The target is a bacterial toxin of the RelE/ParE family, from a type II toxin-antitoxin system.

Target sequence: MYKIEYLPCALDDLKEIAGYIMDKLDNPIAAENLVKEIVEKVDLLSDFPYSAPCYMPIKSLTHEYRKLLVKNYFIFYKVNETEKTVTVARIIYARRNIGTLLENT

Starting nanobody, numbered sequentially rather than by an antibody scheme: EVQLVESGGGVVQPGGSLRLSCAASGFTFSRRFMSWVRQAPGKGPEWVSSIFFGPTVALYADSVKGRFTISRDNSKNTLYLQMNSLRPEDTALYYCAKENYAGSGREYSSQGTLVTVSS

Modelled complex:
């Protein structure tokens, strides 16, 4: 079983996303549900750390990321096999909706 | 305007338990993430745990997982940290914090509460 950790920037991403839904959209139920779903899906990586596909746009080199999709958000994480650790690095709004909008212009 | 007041620290033997409380005012408590942060002698601040808007979603530093439980009571504007199986390395000044979003950082309590784990 792998340990799950979040980098400070990933925690900040999660706070920003949930805070936006809470405050700007005034939707506390949706904010709580999104955070719950992200945390639950990330927790599954403790048993299945390689379940999400590799993310390969990085030309080099020093870091291999995996990309987990939860609703409209990508969770970028790394697996350290030696330490048996999954490290969540970023949580980013999936650009699929933005890309679709631009394609329709 | 934002006030955070901790209590519940003290001296306890290794393997013992303590429960910290943090009374909050000056903001809408139920709409903010809350955190515990600790500072051991000679070290920088260390994030311990965060709890989201409701009582069910919490994250923990690896060093405290399985031993500490963060909780909140939104009807009493109070944040809690139940600390079990305490170790000497848990000795620190513990602060509660209101998390801000959009890169605005944290607002910490002014004093903290000291936890000393010693035989």
């Amino acid at each position: 079983m792998y340990k799950i950790e979040y980098l400070p920037c990933a925690l900040d991403d999660l706070k920003e996303i949930a805070g936006y839904i809470m405050d700007k959209l005034d939707n506390p139920i949706a904010a709580e549900n999104l955070v719950k779903e992200i945390v639950e899906k990330v927790d599954l990586l403790s048993d299945f750390p390689y379940s999400a596909p590799c993310y390969m746009p990085i030309k080099s080199l020093t870091h291999e990321y995996r990309k987990l999709l939860v609703k409209n958000y990508f969770i970028f994480y790394k697996v350290n096999e030696t330490e048996k650790t999954v490290t969540v690095a970023r949580i980013i709004y999936a650009r699929r909706n933005i890309g679709t909008l631009l394609e329709n212009t | 305007e934002v006030q955070l007041v901790e209590s519940g620290g003290g001296v306890v033997q290794p393997g013992g338990s303590l429960r910290l409380s943090c009374a909050a005012s000056g903001f809408t408590f139920s709409r903010r993430f809350m955190s515990w942060v600790r500072q051991a002698p000679g070290k920088g601040p260390e994030w311990v745990s965060s709890i989201f808007f409701g009582p069910t979603v919490a994250l923990y530093a690896d060093s405290v997982k399985g031993r500490f439980t963060i909780s909140r009571d939104n009807s009493k504007n109070t944040l809690y940290l139940q600390m079990n199986s305490l170790r000497p390395e848990d000795t620190a000044l513990y602060y509660c914090a209101k998390e801000n979003y959009a890169g605005s950082g944290r607002e910490y309590s002014s004093q903290g509460t000291l936890v000393t784990v010693s035989s």

All structures and binding effects described here are computed predictions, not measurements.

The first variant carries Asn100→Asp, at a binder position with no steady target contact. Placed in the starting design, our initial parent sequence, it leaves predicted binding where it was. The aspartate only grazes target Lys15, probably too lightly for its charge to matter, and is not kept.

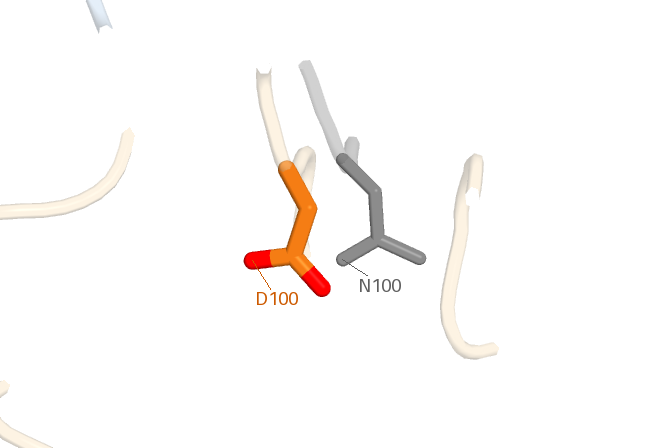
Asn100→Asp, with the old side chain gray and the new one orange; target residues, otherwise blue, are too distant to be drawn. In every panel, a dashed line is a polar contact in that particular model; the discussion ignores those that don't recur across predictions.

Binder Phe53 lies against target Ala18, Met22 and Ala31. Phe53→Met is predicted to be binding-neutral, so phenylalanine stays. Methionine retains Met22 and Ala31 and trades Ala18 for Glu32, suggesting that another sizeable hydrophobic side chain can cover this helical patch.

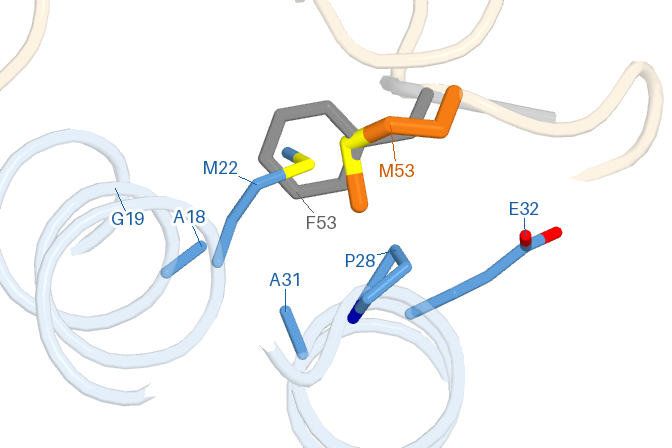
Phe53→Met among target Ala18, Met22, Ala31 and Glu32.

Leu59→Tyr enlarges a binder side chain that rests on target Tyr6 and Val39. The computed verdict on binding is unfavorable. No reliable bound structure emerges, so crowding by the larger ring is only a guess.

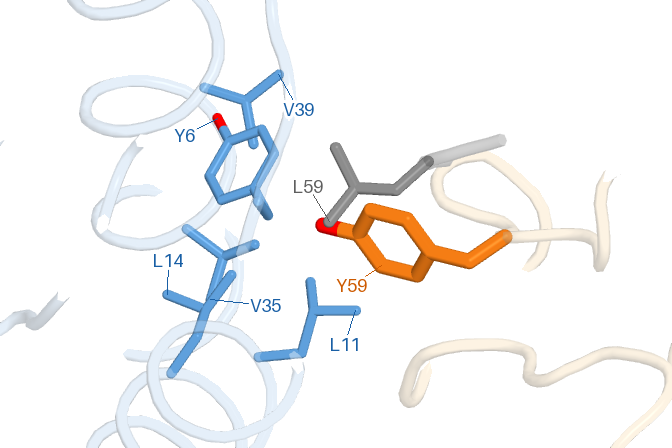
Leu59→Tyr with target Tyr6, Leu11, Leu14, Val35 and Val39.

Binder Arg32 forms a salt bridge with target Asp23. The modelled complex bearing Arg32→Lys is likely no different in strength from that of the parent sequence. Lysine hardly reaches Asp23, which suggests the bridge contributes little; arginine is retained.

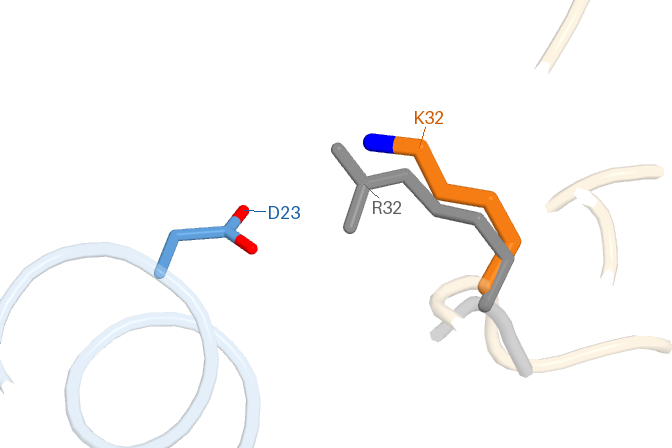
Arg32→Lys beside target Asp23.

The next variant combines Pro55→Gly and Thr56→Val in one binder loop, where proline has no steady contact and threonine just brushes target Glu32. Together they strengthen predicted binding, and both enter the parent sequence. Val56 sits against target Glu32 and Lys36, and the backbones of binder Val56 and Val57 hydrogen-bond to Glu32. Binder Ser50 and Phe53 pick up target Lys15 and Pro28, respectively, although binder Arg31 loses its polar links to Met22 and Asp23. Glycine may let the loop settle while valine adds packing, but their contributions cannot be separated.

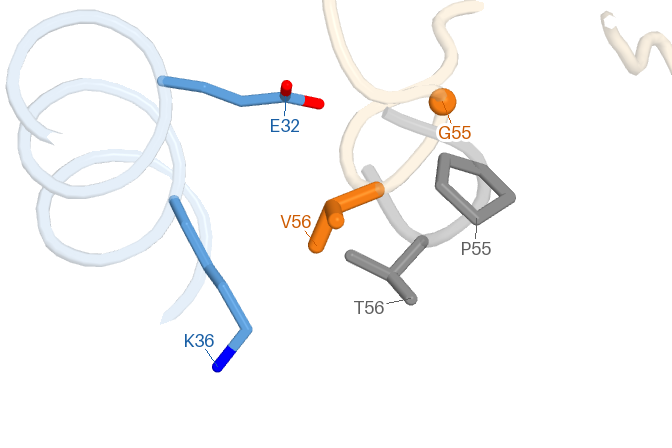
Pro55→Gly and Thr56→Val with target Glu32 and Lys36.

Binder Ser50 now hydrogen-bonds to target Lys15. Introduced into the parent sequence, Ser50→Glu shifts predicted binding unfavorably. Glutamate does form a salt bridge with Lys15, but binder Phe52 loses target Ala18 and Glu32, and binder Phe53 loses Pro28. Fitting in the longer, charged side chain apparently costs more than the ion pair returns.

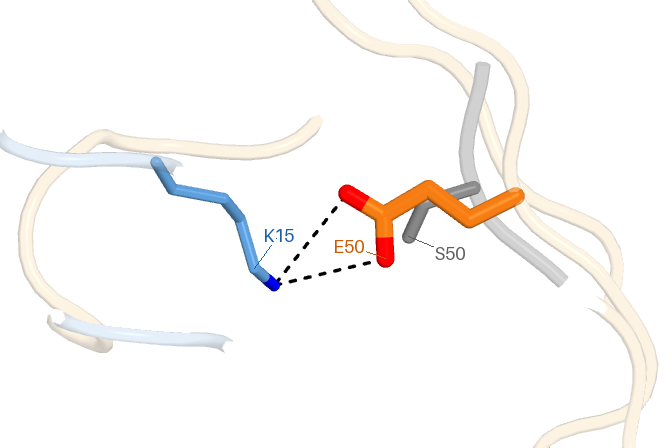
Ser50→Glu next to target Lys15.

The ring of binder Phe52 spans target Lys15, Ala18, Glu32 and Val35. Phe52→Gly is a predicted loss for binding. Only a glancing contact with Glu32 remains at this position, so the likely cause is the missing hydrophobic bulk against the target's helices.

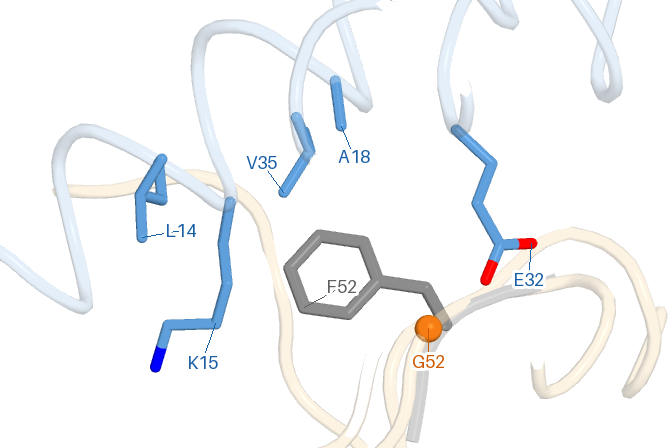
Phe52→Gly with target Leu14, Lys15, Ala18, Glu32 and Val35.

Binder Val57 nestles against target Glu32, Val35 and Lys36, with its backbone hydrogen-bonded to Glu32. For Val57→Leu, the predicted binding verdict is strongly unfavorable. The binder can no longer be placed with confidence, leaving no contacts to explain the result. Perhaps the site fits a compact, β-branched side chain and has no room for leucine's extra reach.

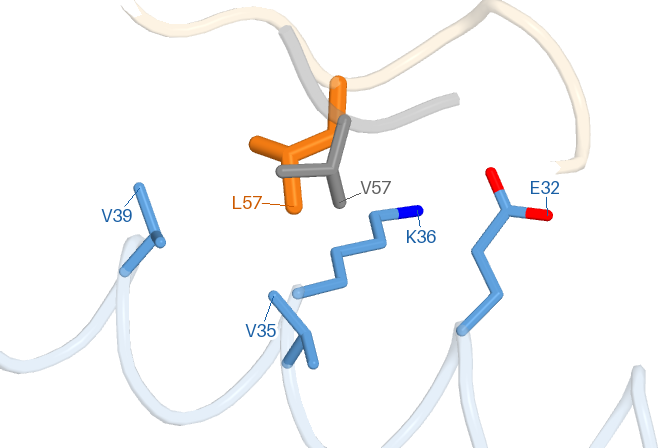
Val57→Leu with target Glu32, Val35, Lys36 and Val39.

Val56→Lys puts a positive charge where the binder's valine touches target Glu32 and Lys36. The resulting complex is expected to be looser than with the parent sequence. The backbone hydrogen bond to Glu32 survives, but both packing contacts go and lysine forms no salt bridge. These charged target residues seem to offer their aliphatic stems as a surface, which suits valine better.

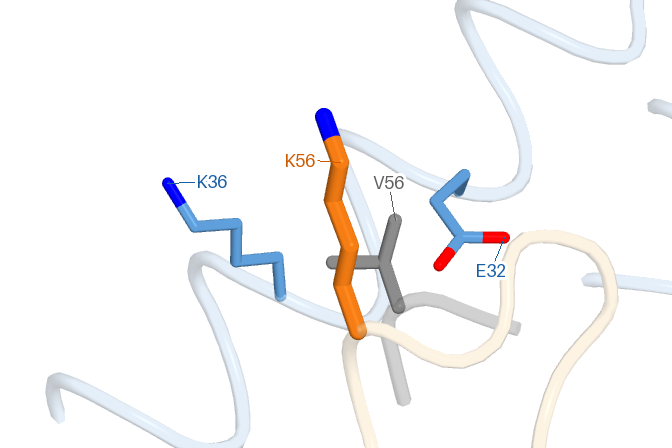
Val56→Lys beside target Glu32 and Lys36.

Binder Glu99 makes a salt bridge with target Lys15. The acid-to-aromatic mutation Glu99→Trp weakens computed binding. Tryptophan spreads over target Asp12, Lys15 and Glu16, but Lys15 loses both the bridge and its hydrogen bond with binder Ser50. Broader contact probably cannot make up for depriving that lysine of its polar partners.

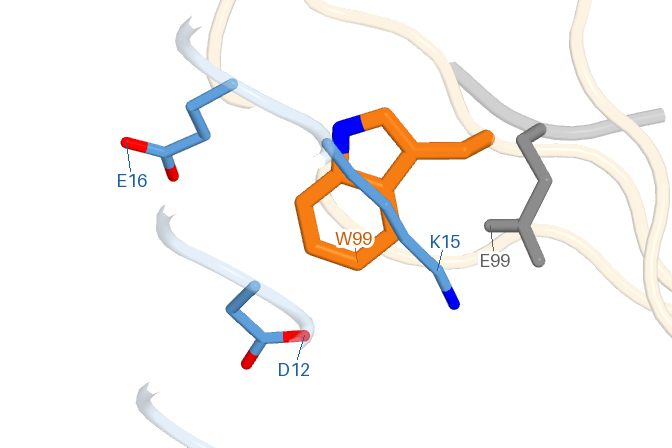
Glu99→Trp with target Asp12, Lys15 and Glu16.

The backbone of binder Gly54 hydrogen-bonds to target Glu32. Gly54→Asp, when placed in the parent sequence, moves predicted binding in an unfavorable direction. The hydrogen bond disappears and the new carboxylate sits close to that of Glu32, making charge repulsion a plausible cause.

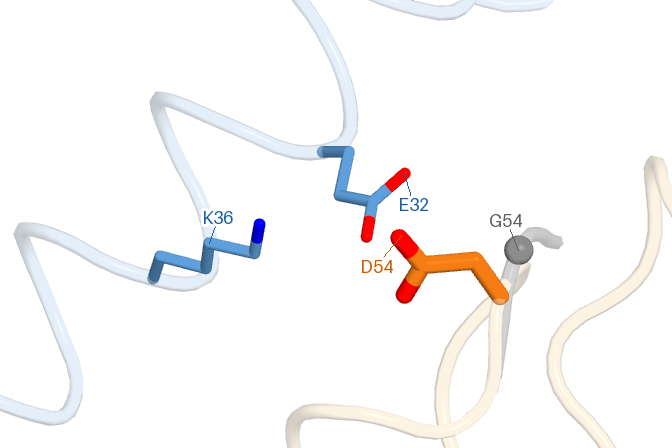
Gly54→Asp near target Glu32 and Lys36.

Binder Phe53 at this stage covers target Ala18, Met22, Pro28 and Ala31. Phe53→Asp is computed to be a loss for binding. Aspartate keeps only Met22 and brings a negative charge near target Glu32. Given the earlier tolerance of methionine, the patch appears to need nonpolar bulk more than an aromatic ring as such.

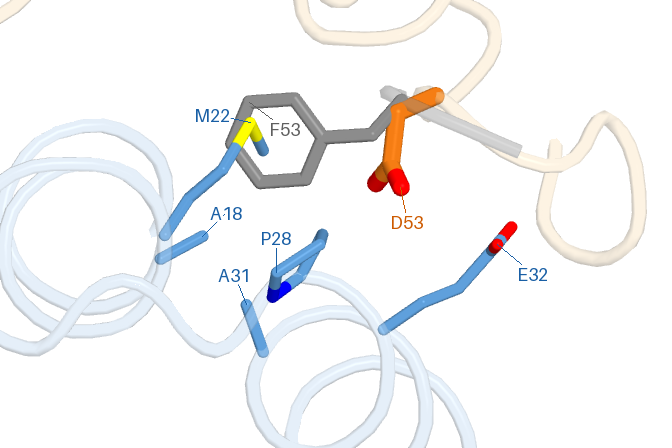
Phe53→Asp among target Ala18, Met22, Pro28, Ala31 and Glu32.

Phe33→Val trims a binder side chain that leans on target Lys15 and Ala18. Here the predicted verdict on binding is favorable, and the mutation is carried forward. Valine itself scarcely touches Lys15, but binder Glu99 and Tyr101 now close against that lysine, and binder Asp62 gains a salt bridge to target Lys3. The benefit may be indirect, with the smaller residue letting its neighbors seat better.

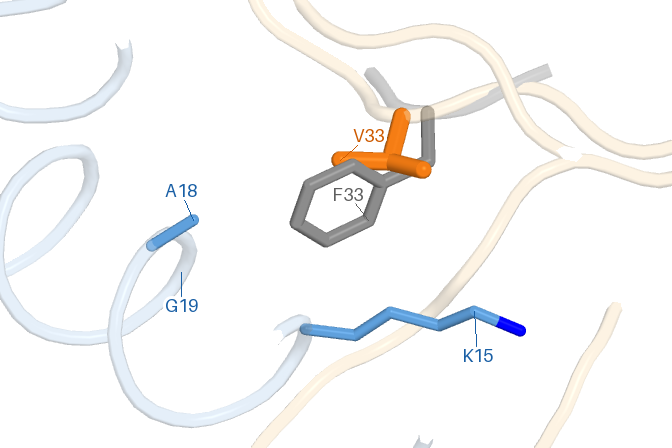
Phe33→Val with target Lys15, Ala18 and Gly19.

Phe52→Tyr adds a hydroxyl to the binder ring that contacts target Lys15, Ala18, Glu32 and Val35. The modelled complex is likely tighter than with the parent sequence, which now takes on Tyr52. All of those contacts persist, and tyrosine adds a hydrogen bond to the Lys15 backbone, while binder Ser50 gives up its own bond to that residue. A new polar anchor with the ring's packing intact probably explains the gain.

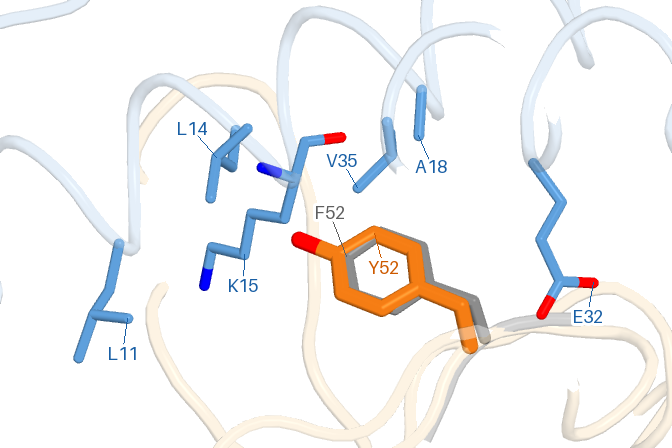
Phe52→Tyr among target Lys15, Ala18, Glu32 and Val35.

By now binder Asn100 hydrogen-bonds through its backbone to target Lys15. The conservative mutation Asn100→Gln leaves predicted binding as it is and is not adopted. Glutamine only skims Lys15, while binder Tyr101 gains a backbone-to-backbone hydrogen bond with target Glu16. As with aspartate, the side chain here seems to matter little.

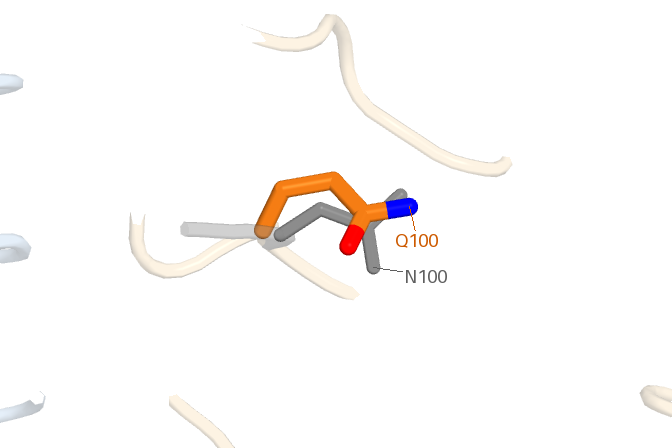
Asn100→Gln, with no target residue near enough to be drawn.

Binder Tyr101 rests on target Lys15 and Gly19. Placing Tyr101→Trp in the parent sequence shifts predicted binding favorably, and the mutation is kept. The indole lies along target Glu16, Gly19, Met22 and Asp23 and hydrogen-bonds to Asp23, though binder Gly103 loses a backbone bond to Glu16. Having no side chain, Gly19 probably leaves a flat stretch of helix that a broad ring can cover.

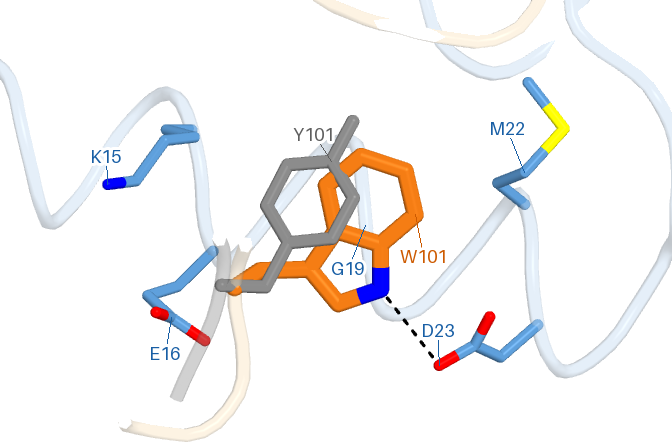
Tyr101→Trp with target Lys15, Glu16, Gly19, Met22 and Asp23.

Binder Gly55 makes a backbone hydrogen bond to target Glu32, while binder Gly105 lightly touches target Lys15. The combination of Gly55→Ser and Gly105→Asn is a predicted loss for binding. Ser55 lacks the hydrogen bond and Asn105 has no lasting contact; binder Asn100 and Trp101 also let go of target Lys15 and Glu16, respectively. Either glycine may support a useful loop shape, but neither mutation can be blamed alone.

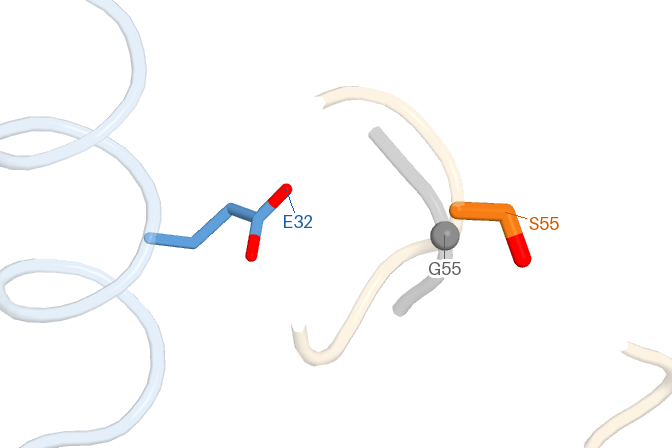
Gly55→Ser beside target Glu32.

Binder Arg31 lies on target Met22 and pairs with Asp26, while binder Phe53 covers target Ala18, Met22, Pro28 and Ala31. Taking Arg31→Asn and Phe53→Arg together, the computed binding verdict is strongly unfavorable. There is no dependable structure to inspect. A charge on the nonpolar patch would fit the Phe53→Asp result, but removing Arg31 may contribute too.

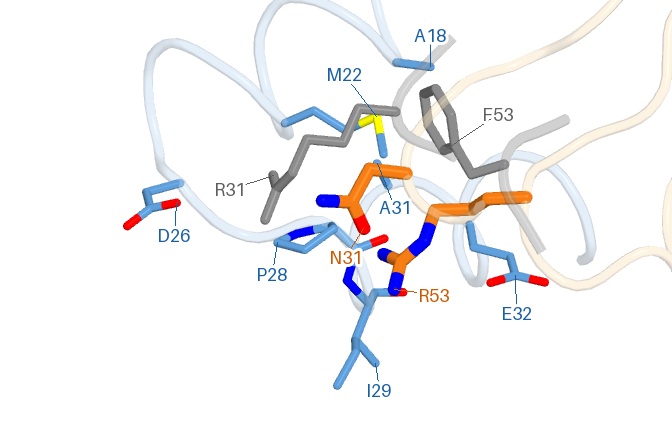
Arg31→Asn and Phe53→Arg with target Ala18, Met22, Asp26, Pro28 and Ala31.

Arg31→His replaces only that binder arginine, with its contacts to target Met22 and Asp26. This complex is predicted to be about as tight as with the parent sequence, so arginine stays. Histidine keeps Met22, adds target Pro28 and hydrogen-bonds to Asp26. These contacts may offset losses elsewhere, including the bond from binder Trp101 to target Asp23.

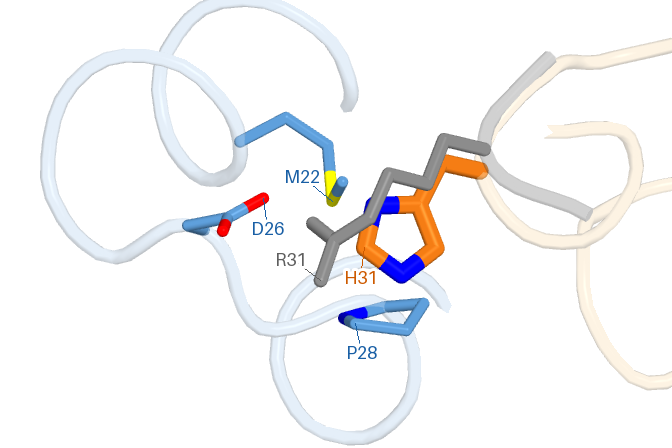
Arg31→His with target Met22, Asp26 and Pro28.

The best design overall carries Phe33→Val, Phe52→Tyr, Pro55→Gly, Thr56→Val and Tyr101→Trp. It is predicted to bind far better than the starting nanobody, through a confidently modelled interface.

Final sequence: EVQLVESGGGVVQPGGSLRLSCAASGFTFSRRVMSWVRQAPGKGPEWVSSIYFGGVVALYADSVKGRFTISRDNSKNTLYLQMNSLRPEDTALYYCAKENWAGSGREYSSQGTLVTVSS

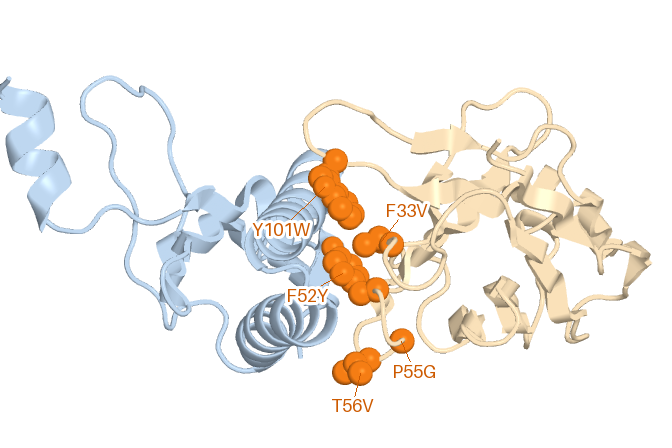
The whole final complex, with the target pale blue, the binder pale orange and side chains that differ from the start as orange spheres.

Against this target, the predictions favor a binder that covers the helical face with hydrophobic side chains, some of which also hydrogen-bond. On the binder, that means tyrosine at 52, phenylalanine or perhaps methionine at 53, and tryptophan at 101, with the smaller valine preferred to phenylalanine at 33. They also favor glycines at 54 and 55 and valines at 56 and 57, a loop whose backbone hydrogen-bonds to target Glu32. Binder Leu59 covers target Tyr6 and Val39, and binder Glu99 answers the charge of target Lys15. Binder Trp47, Asp62, Lys65 and Ala102 add contacts that remain untested, while positions 31, 32 and 100 tolerate the single mutations tried.

The predictions disfavor removing the binder's ring at 52, introducing acids at 50, 53 or 54, putting lysine at 56, enlarging 57 or 59, and trading the acid at 99 for tryptophan. An added salt bridge or a larger side chain is not enough by itself: the additions they favor leave the main packing and the backbone hydrogen bonds to target Glu32 in place.